Biochemist: The target is a bacterial addiction module toxin of the HicA family: MTQLPLLSGREIIKTLARAGYYEVRQRGSHIRLRHKTRRPVTVPNYPTVSRGLLSKILRETEITVAEFADLL

The starting antibody Fv, numbered sequentially along each chain, is: VH: QVQLVQSGAEVKKPGASVKVSCKASGYDFLHSRMHWVRQAPGQGLEWMGYIWIADGETNYHQNFKDRVTMTRDTSISTAYMELSRLRSDDTAVYYCARSRYSPSRGRMEEPWGQGTTVTVSS VL: DIVMSQSPSSLSASVGDRVTITCKSSQSVLFLLFNVYMLAWYQQKPGKSPKLLIYWLSTRASGVPDRFSGSGSGTDFTLTISSLQPEDFATYYCQQRLLQYTFGQGTKLEIK

This is the structural model for those sequences.
Amino acid sequence: MTQLPLLSGREIIKTLARAGYYEVRQRGSHIRLRHKTRRPVTVPNYPTVSRGLLSKILRETEITVAEFADLL
Amino acid sequence: QVQLVQSGAEVKKPGASVKVSCKASGYDFLHSRMHWVRQAPGQGLEWMGYIWIADGETNYHQNFKDRVTMTRDTSISTAYMELSRLRSDDTAVYYCARSRYSPSRGRMEEPWGQGTTVTVSS
Amino acid sequence: DIVMSQSPSSLSASVGDRVTITCKSSQSVLFLLFNVYMLAWYQQKPGKSPKLLIYWLSTRASGVPDRFSGSGSGTDFTLTISSLQPEDFATYYCQQRLLQYTFGQGTKLEIK
């Protein structure tokens, strides 16, 4: 099966959890995550999250593309 | 220092099951992934699967998916691999190996356990 | 299932030689979302567990000497040892990490 080009919000949240993030609240489709030592981030729980939004999430969390790929 | 210490060698008959343990120390066990890899005598490496320690989510190679179960006990920092319906071609050394990524140093050392020899013979 | 084929199966070389080992995948190992090859190389000495050398095609793992390098494109990948040392005689495995990880069959590097 070919690899999916985009990820869901649920997949992104699960991957961030493997990096130590945890959910602290949800407002609408938006889920707020915190980390003991990293910056908090909000992830929309969409079926498909754009590459641009994922890039913004990675920038805010200071997680590299390489780190994120390894945690998938 | 990071260590993975596996249970001792096992001799089994065809049709039996084996459960190999892998005790971890020296790192954050909960936020890691444990792989299981085997090597038959004189042969290459064969990836069996992995388990994410925090949530127990597994990914098994198709060749093992109906016979392997990977679990963990976070209270004693130990991962387990159980292989059922053993046959003679399951004779191998079984390794556990941690995978973890550090943002400051790239991929950290991937320590491997010392290996557990499982012999399946009639 | 992505099959990884290594060549040669074995080779003999002398200390100081430049050595190349090749690996071919049966299908792409490129993680399209981030354009990253999910390819690794391992070293294994007799009686020892494997050691990670290279991941993501060309990135050396911590503590790996710079004489080891990885390269490739498409489905063809190469591990190069630029100046062979006595401790480099071992078996080398490529591994894809895109889909249900698979290893190549190994390349045994022997002293000449």

Structural biologist: All the structures and binding effects we discuss are computed predictions, not measurements.

Biochemist: The first step swaps heavy-chain arginine 107 to leucine. The arginine forms a salt bridge with target Asp70. Is predicted binding stronger or weaker?

Structural biologist: Stronger, so this becomes the baseline. Leu107 only grazes Asp70, but light-chain Arg97 now pairs with that aspartate, and heavy-chain Asp55 with target Arg18. These new salt bridges may more than repay the lost one.

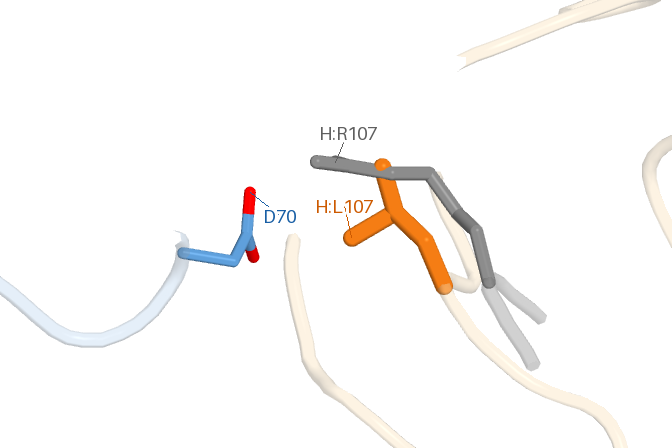
Heavy-chain arginine 107 to leucine beside target Asp70, with the old side chain gray, the new one orange and target residues blue. Here and below, any dashes link polar atoms that lie close in one sampled model; the text counts only contacts that most of the models share.

Biochemist: Could swapping light-chain arginine 97 to tyrosine, at that new bridge to target Asp70, cost the binder some grip?

Structural biologist: Yes, the predicted grip loosens greatly, and the baseline stays. No reliable pose emerges, so I can only infer that losing the positive charge near Asp70 matters.

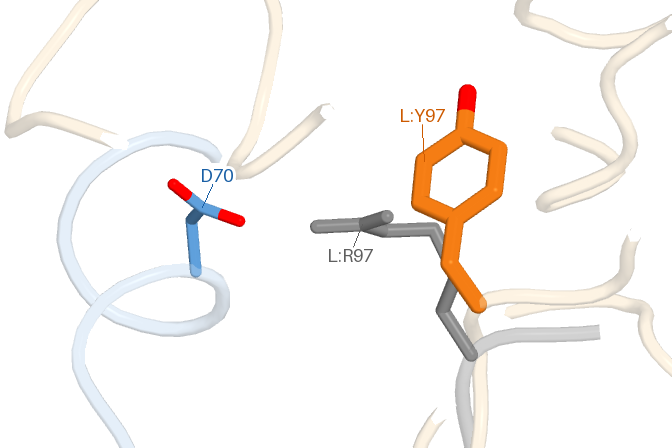
Light-chain arginine 97 to tyrosine, with target Asp70.

Biochemist: Light-chain Leu33 rests against target Leu7 and Arg51, and its backbone hydrogen-bonds to the latter. Does leucine 33 to arginine hurt binding?

Structural biologist: No, it is predicted to help, and we keep it. Arg33 only brushes target residues Gln3 through Leu6. However, light-chain Phe34 trades target Leu54 for Pro5 and Leu72, and heavy-chain His31 meets target Gly20. The benefit may come from this resettling.

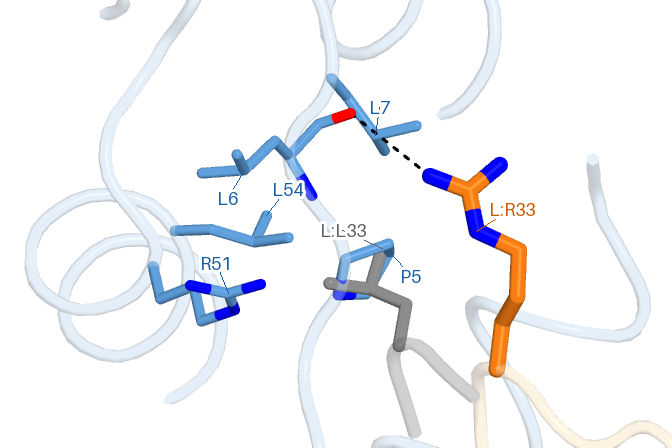
Light-chain leucine 33 to arginine, with target Pro5, Leu6, Leu7, Arg51 and Leu54.

Biochemist: Light-chain Phe34 now sits against target Pro5, Val65, Phe68, Ala69 and Leu72. By your best estimate, does phenylalanine 34 to valine strengthen, weaken or preserve binding?

Structural biologist: It roughly preserves it, by this estimate, and the baseline keeps phenylalanine. Valine touches target Val65, Ala66 and Ala69, so a smaller hydrophobic side chain seems adequate on this nonpolar patch.

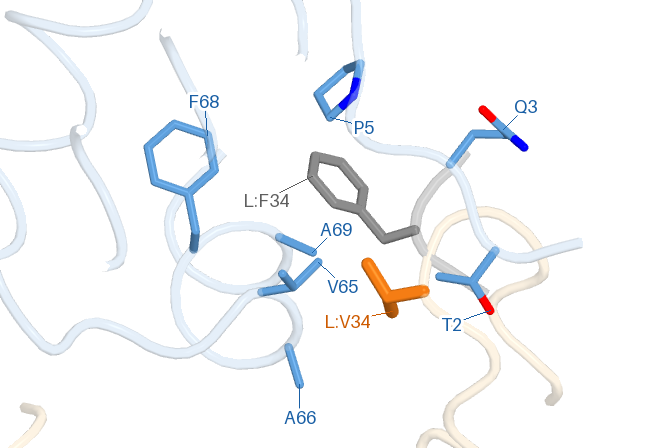
Light-chain phenylalanine 34 to valine, with target Pro5, Val65, Ala66, Phe68 and Ala69.

Biochemist: Light-chain Phe31 leans on target Ala69. Pick the word for binding after phenylalanine 31 to aspartate: stronger or weaker?

Structural biologist: Stronger in the prediction, and the swap carries forward. Asp31 hardly reaches Ala69 and gains no new partner, so the contacts don't explain the improvement.

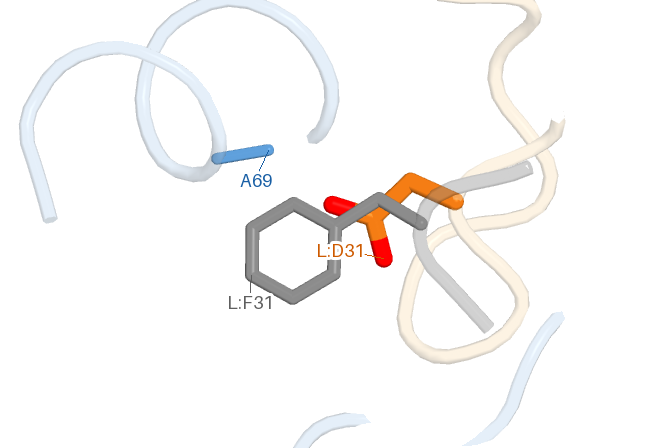
Light-chain phenylalanine 31 to aspartate, with target Ala69.

Biochemist: This step combines heavy-chain histidine 31 to glutamine, heavy-chain serine 102 to valine and light-chain tyrosine 101 to arginine. On the target, the histidine touches Gly20, the serine grazes Arg38 and the tyrosine hydrogen-bonds to Asp70. Could these cost some grip?

Structural biologist: Yes, the modelled grip loosens, so none is kept. Gln31 only skims target Arg18 through Gly20, while Val102 and Arg101 find no steady partner. The lost bond to Asp70 is a plausible cause, though the swaps aren't separated.

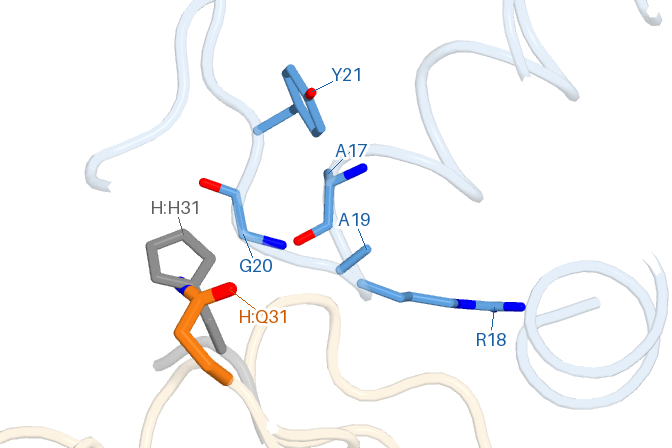
Heavy-chain histidine 31 to glutamine, with target Ala17 through Tyr21.

Biochemist: Heavy-chain Ser102 still grazes target Arg38. Does serine 102 to tryptophan, alone, hurt binding?

Structural biologist: Yes, it hurts predicted binding, and serine stays. The tryptophan reaches target Ala19, but heavy-chain Arg33 and Tyr101 lose their salt bridge and hydrogen bond to target Asp70. Heavy-chain Arg105 pairs with target Glu62 yet also nears the like-charged Arg38. The bulky ring probably displaces its neighbours.

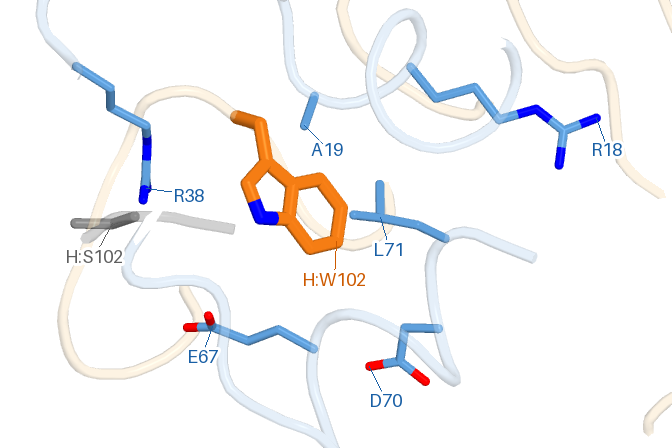
Heavy-chain serine 102 to tryptophan near target Ala19, Arg38, Glu67 and Asp70, with the old binder laid onto the new pose.

Biochemist: Heavy-chain Glu57 forms salt bridges with target Lys14 and Arg18. Would you estimate that glutamate 57 to aspartate strengthens, weakens or preserves binding?

Structural biologist: It is expected to preserve it, leaving the baseline unchanged. Aspartate makes both bridges, suggesting that charge matters more than length here.

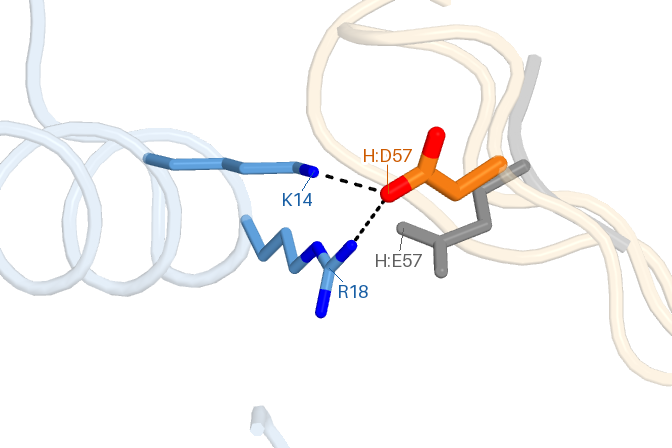
Heavy-chain glutamate 57 to aspartate, with target Lys14 and Arg18.

Biochemist: Light-chain Trp56 lies against target Ala66 and Glu67. Is binding stronger or weaker with tryptophan 56 to lysine?

Structural biologist: Far weaker, as computed, so tryptophan stays. Lysine bonds to the Ala66 backbone and bridges to target Asp70, but heavy-chain Tyr101 loses its bond to Asp70, and light-chain Phe34 loses target Leu4 and Phe68. A new charge pair apparently cannot replace a broad ring against this helix.

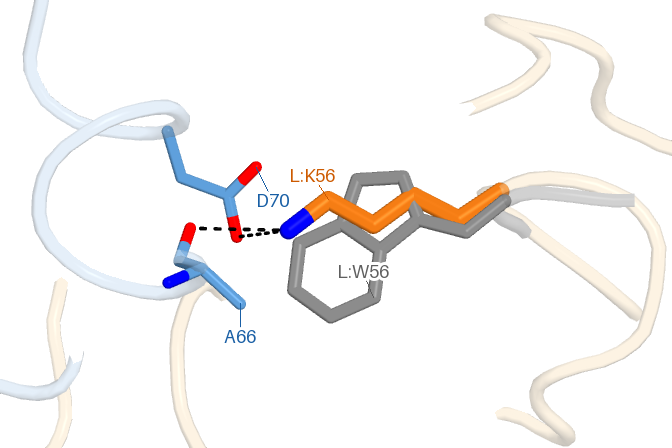
Light-chain tryptophan 56 to lysine near target Ala66 and Asp70, with the old binder laid onto the new pose.

Biochemist: In the current baseline, light-chain Arg97 only just reaches target Asp70. Could arginine 97 to lysine cost any grip?

Structural biologist: Yes, the predicted grip loosens, and we keep arginine. Lysine has no steady target contact, and heavy-chain Tyr101 loses its hold on target Asp70 and Leu71. Since tyrosine also fares poorly here, arginine's branched, charged tip may organize the neighbouring side chains in a way charge alone cannot.

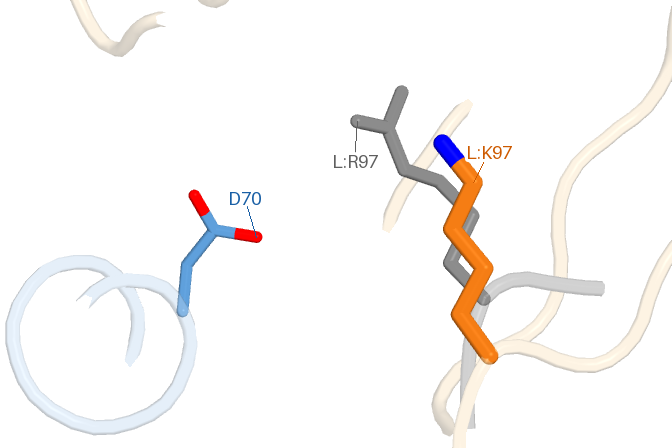
Light-chain arginine 97 to lysine, with target Asp70.

Biochemist: Now take heavy-chain aspartate 55 to threonine, with light-chain arginine 33 to serine and tryptophan 56 to asparagine. On the target, the aspartate bridges to Arg18, the arginine brushes Thr2, Gln3, Ala69 and Leu72, and the tryptophan covers Ala66 and Glu67. Does this hurt binding?

Structural biologist: Yes, severely in the prediction, and the baseline stands. There is no trustworthy pose to inspect. Removing a salt bridge and an aromatic contact together may be too much.

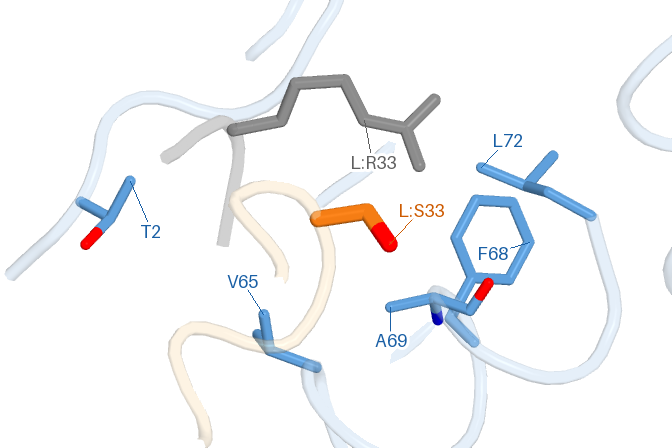
Light-chain arginine 33 to serine near target Thr2, Ala69 and Leu72, with the variant laid onto the earlier design's pose.

Biochemist: The next swaps are all light-chain: leucine 32 to isoleucine, phenylalanine 34 to threonine, asparagine 35 to glycine and tryptophan 56 to tyrosine. The leucine grazes target Thr2 and the asparagine rests on it. The phenylalanine covers the nonpolar patch, including target Leu4, and the tryptophan covers Ala66 and Glu67. What is your best estimate for binding?

Structural biologist: Greatly weakened, by this estimate, so all are dropped. Ile32 brushes target Gln3, Thr34 reaches only Val65 and Ala66, and Gly35 has no steady contact. Tyr56 touches Ala66 and bonds to its backbone. Reduced hydrophobic coverage may be responsible, but no single swap can be blamed.

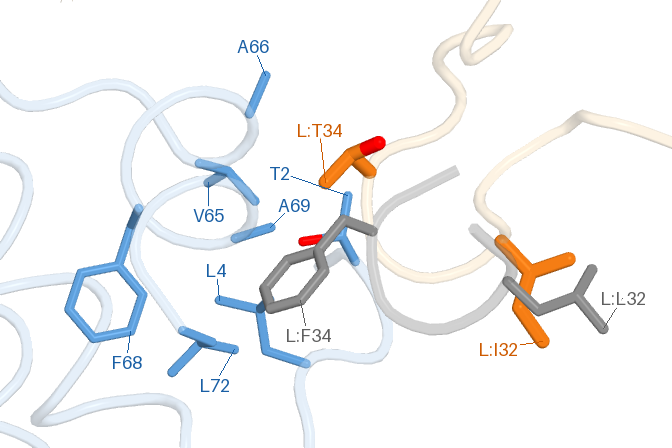
Light-chain phenylalanine 34 to threonine and leucine 32 to isoleucine, with target Thr2, Leu4, Val65, Ala66 and Phe68.

Biochemist: Consider heavy-chain tryptophan 52 to glutamate, aspartate 55 to glycine and glutamate 57 to tryptophan, plus light-chain leucine 32 to glutamine. On the target, the old tryptophan touches Arg18 and Leu71, both acids pair with Arg18, the glutamate also with Lys14, and the leucine grazes Thr2. Stronger or weaker?

Structural biologist: Far weaker, the prediction says, and the baseline holds. No dependable pose results. I suspect the cause is stripping both packing and salt bridges from around Arg18.

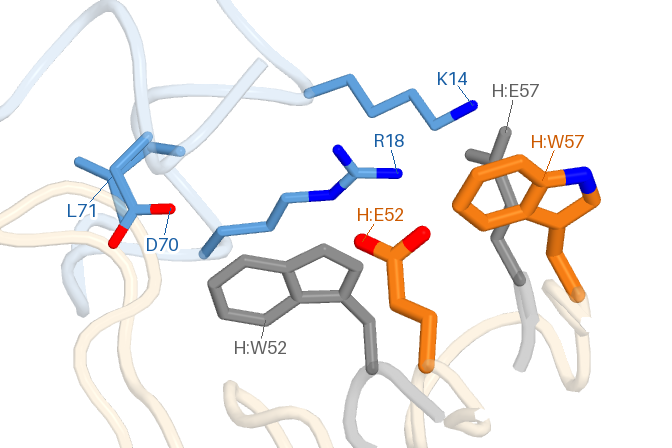
Heavy-chain tryptophan 52 to glutamate and glutamate 57 to tryptophan near target Lys14, Arg18 and Leu71, with the variant laid onto the earlier design's pose.

Biochemist: Heavy-chain Asp55 pairs with target Arg18. Could aspartate 55 to arginine, by itself, cost some grip?

Structural biologist: Yes, the computed grip loosens sharply, so aspartate stays. The pose is too uncertain to read, but a positive charge facing target Lys14 and Arg18 would likely turn attraction into repulsion.

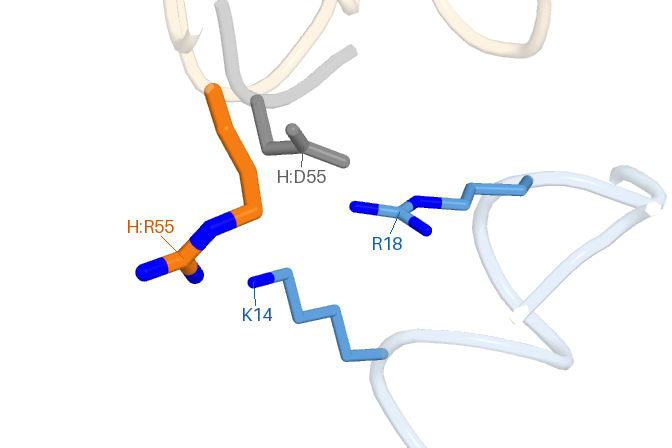
Heavy-chain aspartate 55 to arginine near target Lys14 and Arg18, with the variant laid onto the earlier design's pose.

Biochemist: This step joins heavy-chain histidine 31 to glutamine, alanine 54 to isoleucine and serine 104 to glycine with light-chain methionine 38 to arginine. The histidine touches target Gly20, the methionine touches target Asp70, and the others lack steady contacts. Does the set hurt binding?

Structural biologist: No, it is predicted to help, and it becomes the baseline. Gln31 hydrogen-bonds to the Gly20 backbone, Ile54 rests on target Ala17, and the Gly104 backbone bonds to target Glu67. Light-chain Arg38 gains a salt bridge to Asp70 as heavy-chain Arg33 loses its own. Each new residue suits its partner, so the credit may be shared.

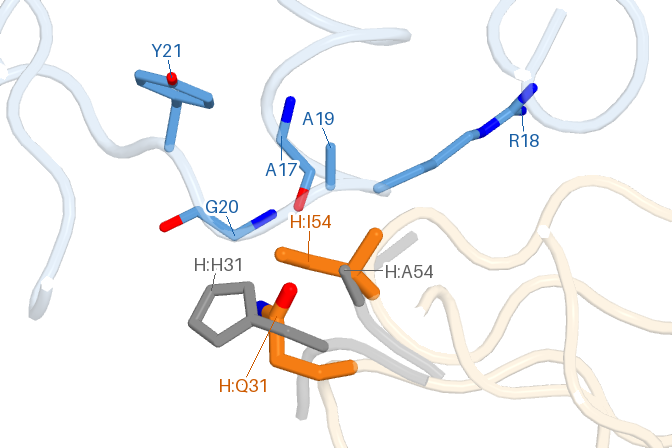
Heavy-chain histidine 31 to glutamine and alanine 54 to isoleucine, with target Ala17 through Tyr21.

Biochemist: Heavy-chain glutamate 57 to aspartate returns, with heavy-chain methionine 108 to glutamine and light-chain leucine 32 to phenylalanine. The glutamate bridges target Lys14 and Arg18, the methionine has no steady contact, and the leucine skims target Thr2 and Gln3. Do you estimate that this strengthens, weakens or preserves binding?

Structural biologist: It strengthens it, by this estimate, and all three carry forward. Asp57 keeps both bridges, Gln108 has no steady partner, and Phe32 skims target Met1 through Gln3. Aspartate alone is neutral in the earlier step, which hints at the other swaps, but the contacts offer no clear explanation.

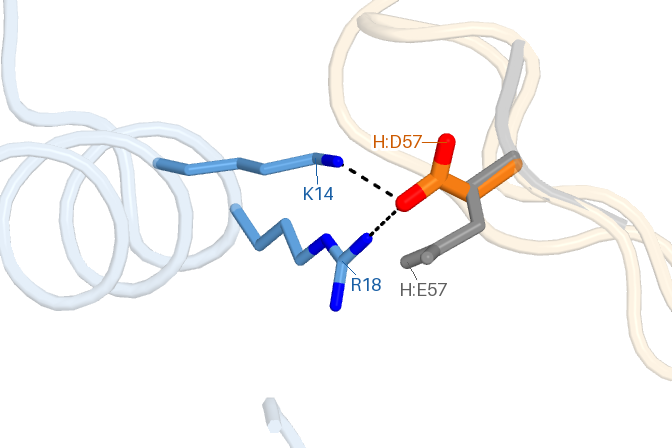
Heavy-chain glutamate 57 to aspartate, beside target Lys14 and Arg18.

Biochemist: Next come heavy-chain glutamine 31 to leucine and aspartate 55 to glutamate, with light-chain valine 36 to tyrosine and arginine 38 to tyrosine. On the target, the glutamine bonds to Gly20, the aspartate engages Lys14 and Arg18, the valine touches Ala66, and the arginine holds Asp70 and the Ala69 backbone. Stronger or weaker?

Structural biologist: Much weaker, as modelled, so the baseline stays. Glu55 and Tyr36 keep their predecessors' partners, but Leu31 touches Gly20 without a hydrogen bond, and Tyr38 scarcely reaches Ala69 and Asp70. Losing those polar links is a likely cause, though neither swap is isolated.

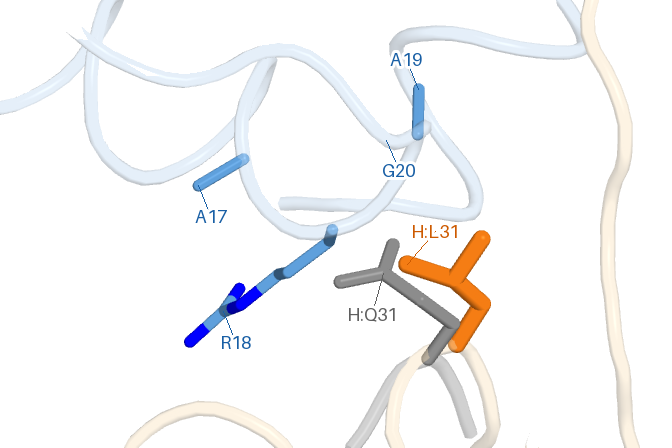
Heavy-chain glutamine 31 to leucine, with target Ala17 through Gly20.

Biochemist: Take heavy-chain glutamine 31 to phenylalanine, aspartate 57 to tryptophan and serine 102 to tyrosine. On the target, the glutamine bonds to Gly20, the aspartate bridges Lys14 and Arg18, and the serine grazes Glu67. Could these cost some grip?

Structural biologist: Yes, the predicted grip loosens, and none is kept. Phe31 rests on Gly20, while Trp57 and Tyr102 only brush the old partners. The rings seem to add too little packing to repay the lost hydrogen bond and salt bridges.

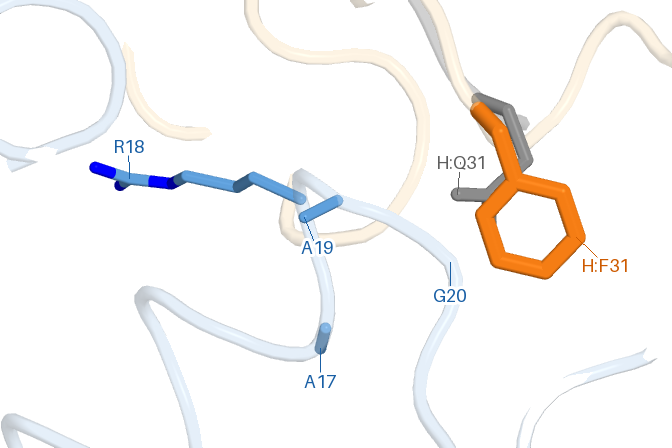
Heavy-chain glutamine 31 to phenylalanine, with target Ala17 through Gly20.

Biochemist: Which design is best overall?

Structural biologist: The current baseline, predicted to bind far better than the start, with a confidently modelled interface. It carries heavy-chain Gln31, Ile54, Asp57, Gly104, Leu107 and Gln108, and light-chain Asp31, Phe32, Arg33 and Arg38.

Its sequence is: VH: QVQLVQSGAEVKKPGASVKVSCKASGYDFLQSRMHWVRQAPGQGLEWMGYIWIIDGDTNYHQNFKDRVTMTRDTSISTAYMELSRLRSDDTAVYYCARSRYSPGRGLQEEPWGQGTTVTVSS VL: DIVMSQSPSSLSASVGDRVTITCKSSQSVLDFRFNVYRLAWYQQKPGKSPKLLIYWLSTRASGVPDRFSGSGSGTDFTLTISSLQPEDFATYYCQQRLLQYTFGQGTKLEIK

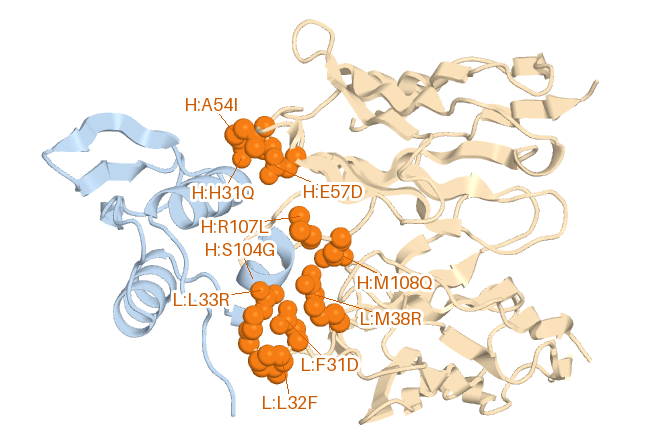
The whole final complex, with the target pale blue, the binder pale orange and side chains that differ from the start as orange spheres.

Biochemist: So what does this target want from a binder?

Structural biologist: The predictions favor matching the charges on two target helices. Target Lys14 and Arg18 call for acids at heavy-chain 55 and 57, with either length serving at 57. Beside them, heavy-chain Trp52 and Ile54 supply hydrophobic packing, and Gln31 bonds to the target backbone.

On the acidic helix, target Asp70 is best served by light-chain Arg38, with light-chain Arg97 retained, while heavy-chain 107 does better as leucine than arginine. Target Glu67 takes hydrogen bonds from heavy-chain Tyr101 and the Gly104 backbone. The predictions also favor light-chain Trp56 over target Ala66, and a hydrophobic residue at light-chain 34 against target Val65 and Ala69.

They disfavor a positive charge at heavy-chain 55, a bulky ring at heavy-chain 102, lysine at light-chain 56 or 97, and combinations that give up salt bridges for rings that hardly reach the target.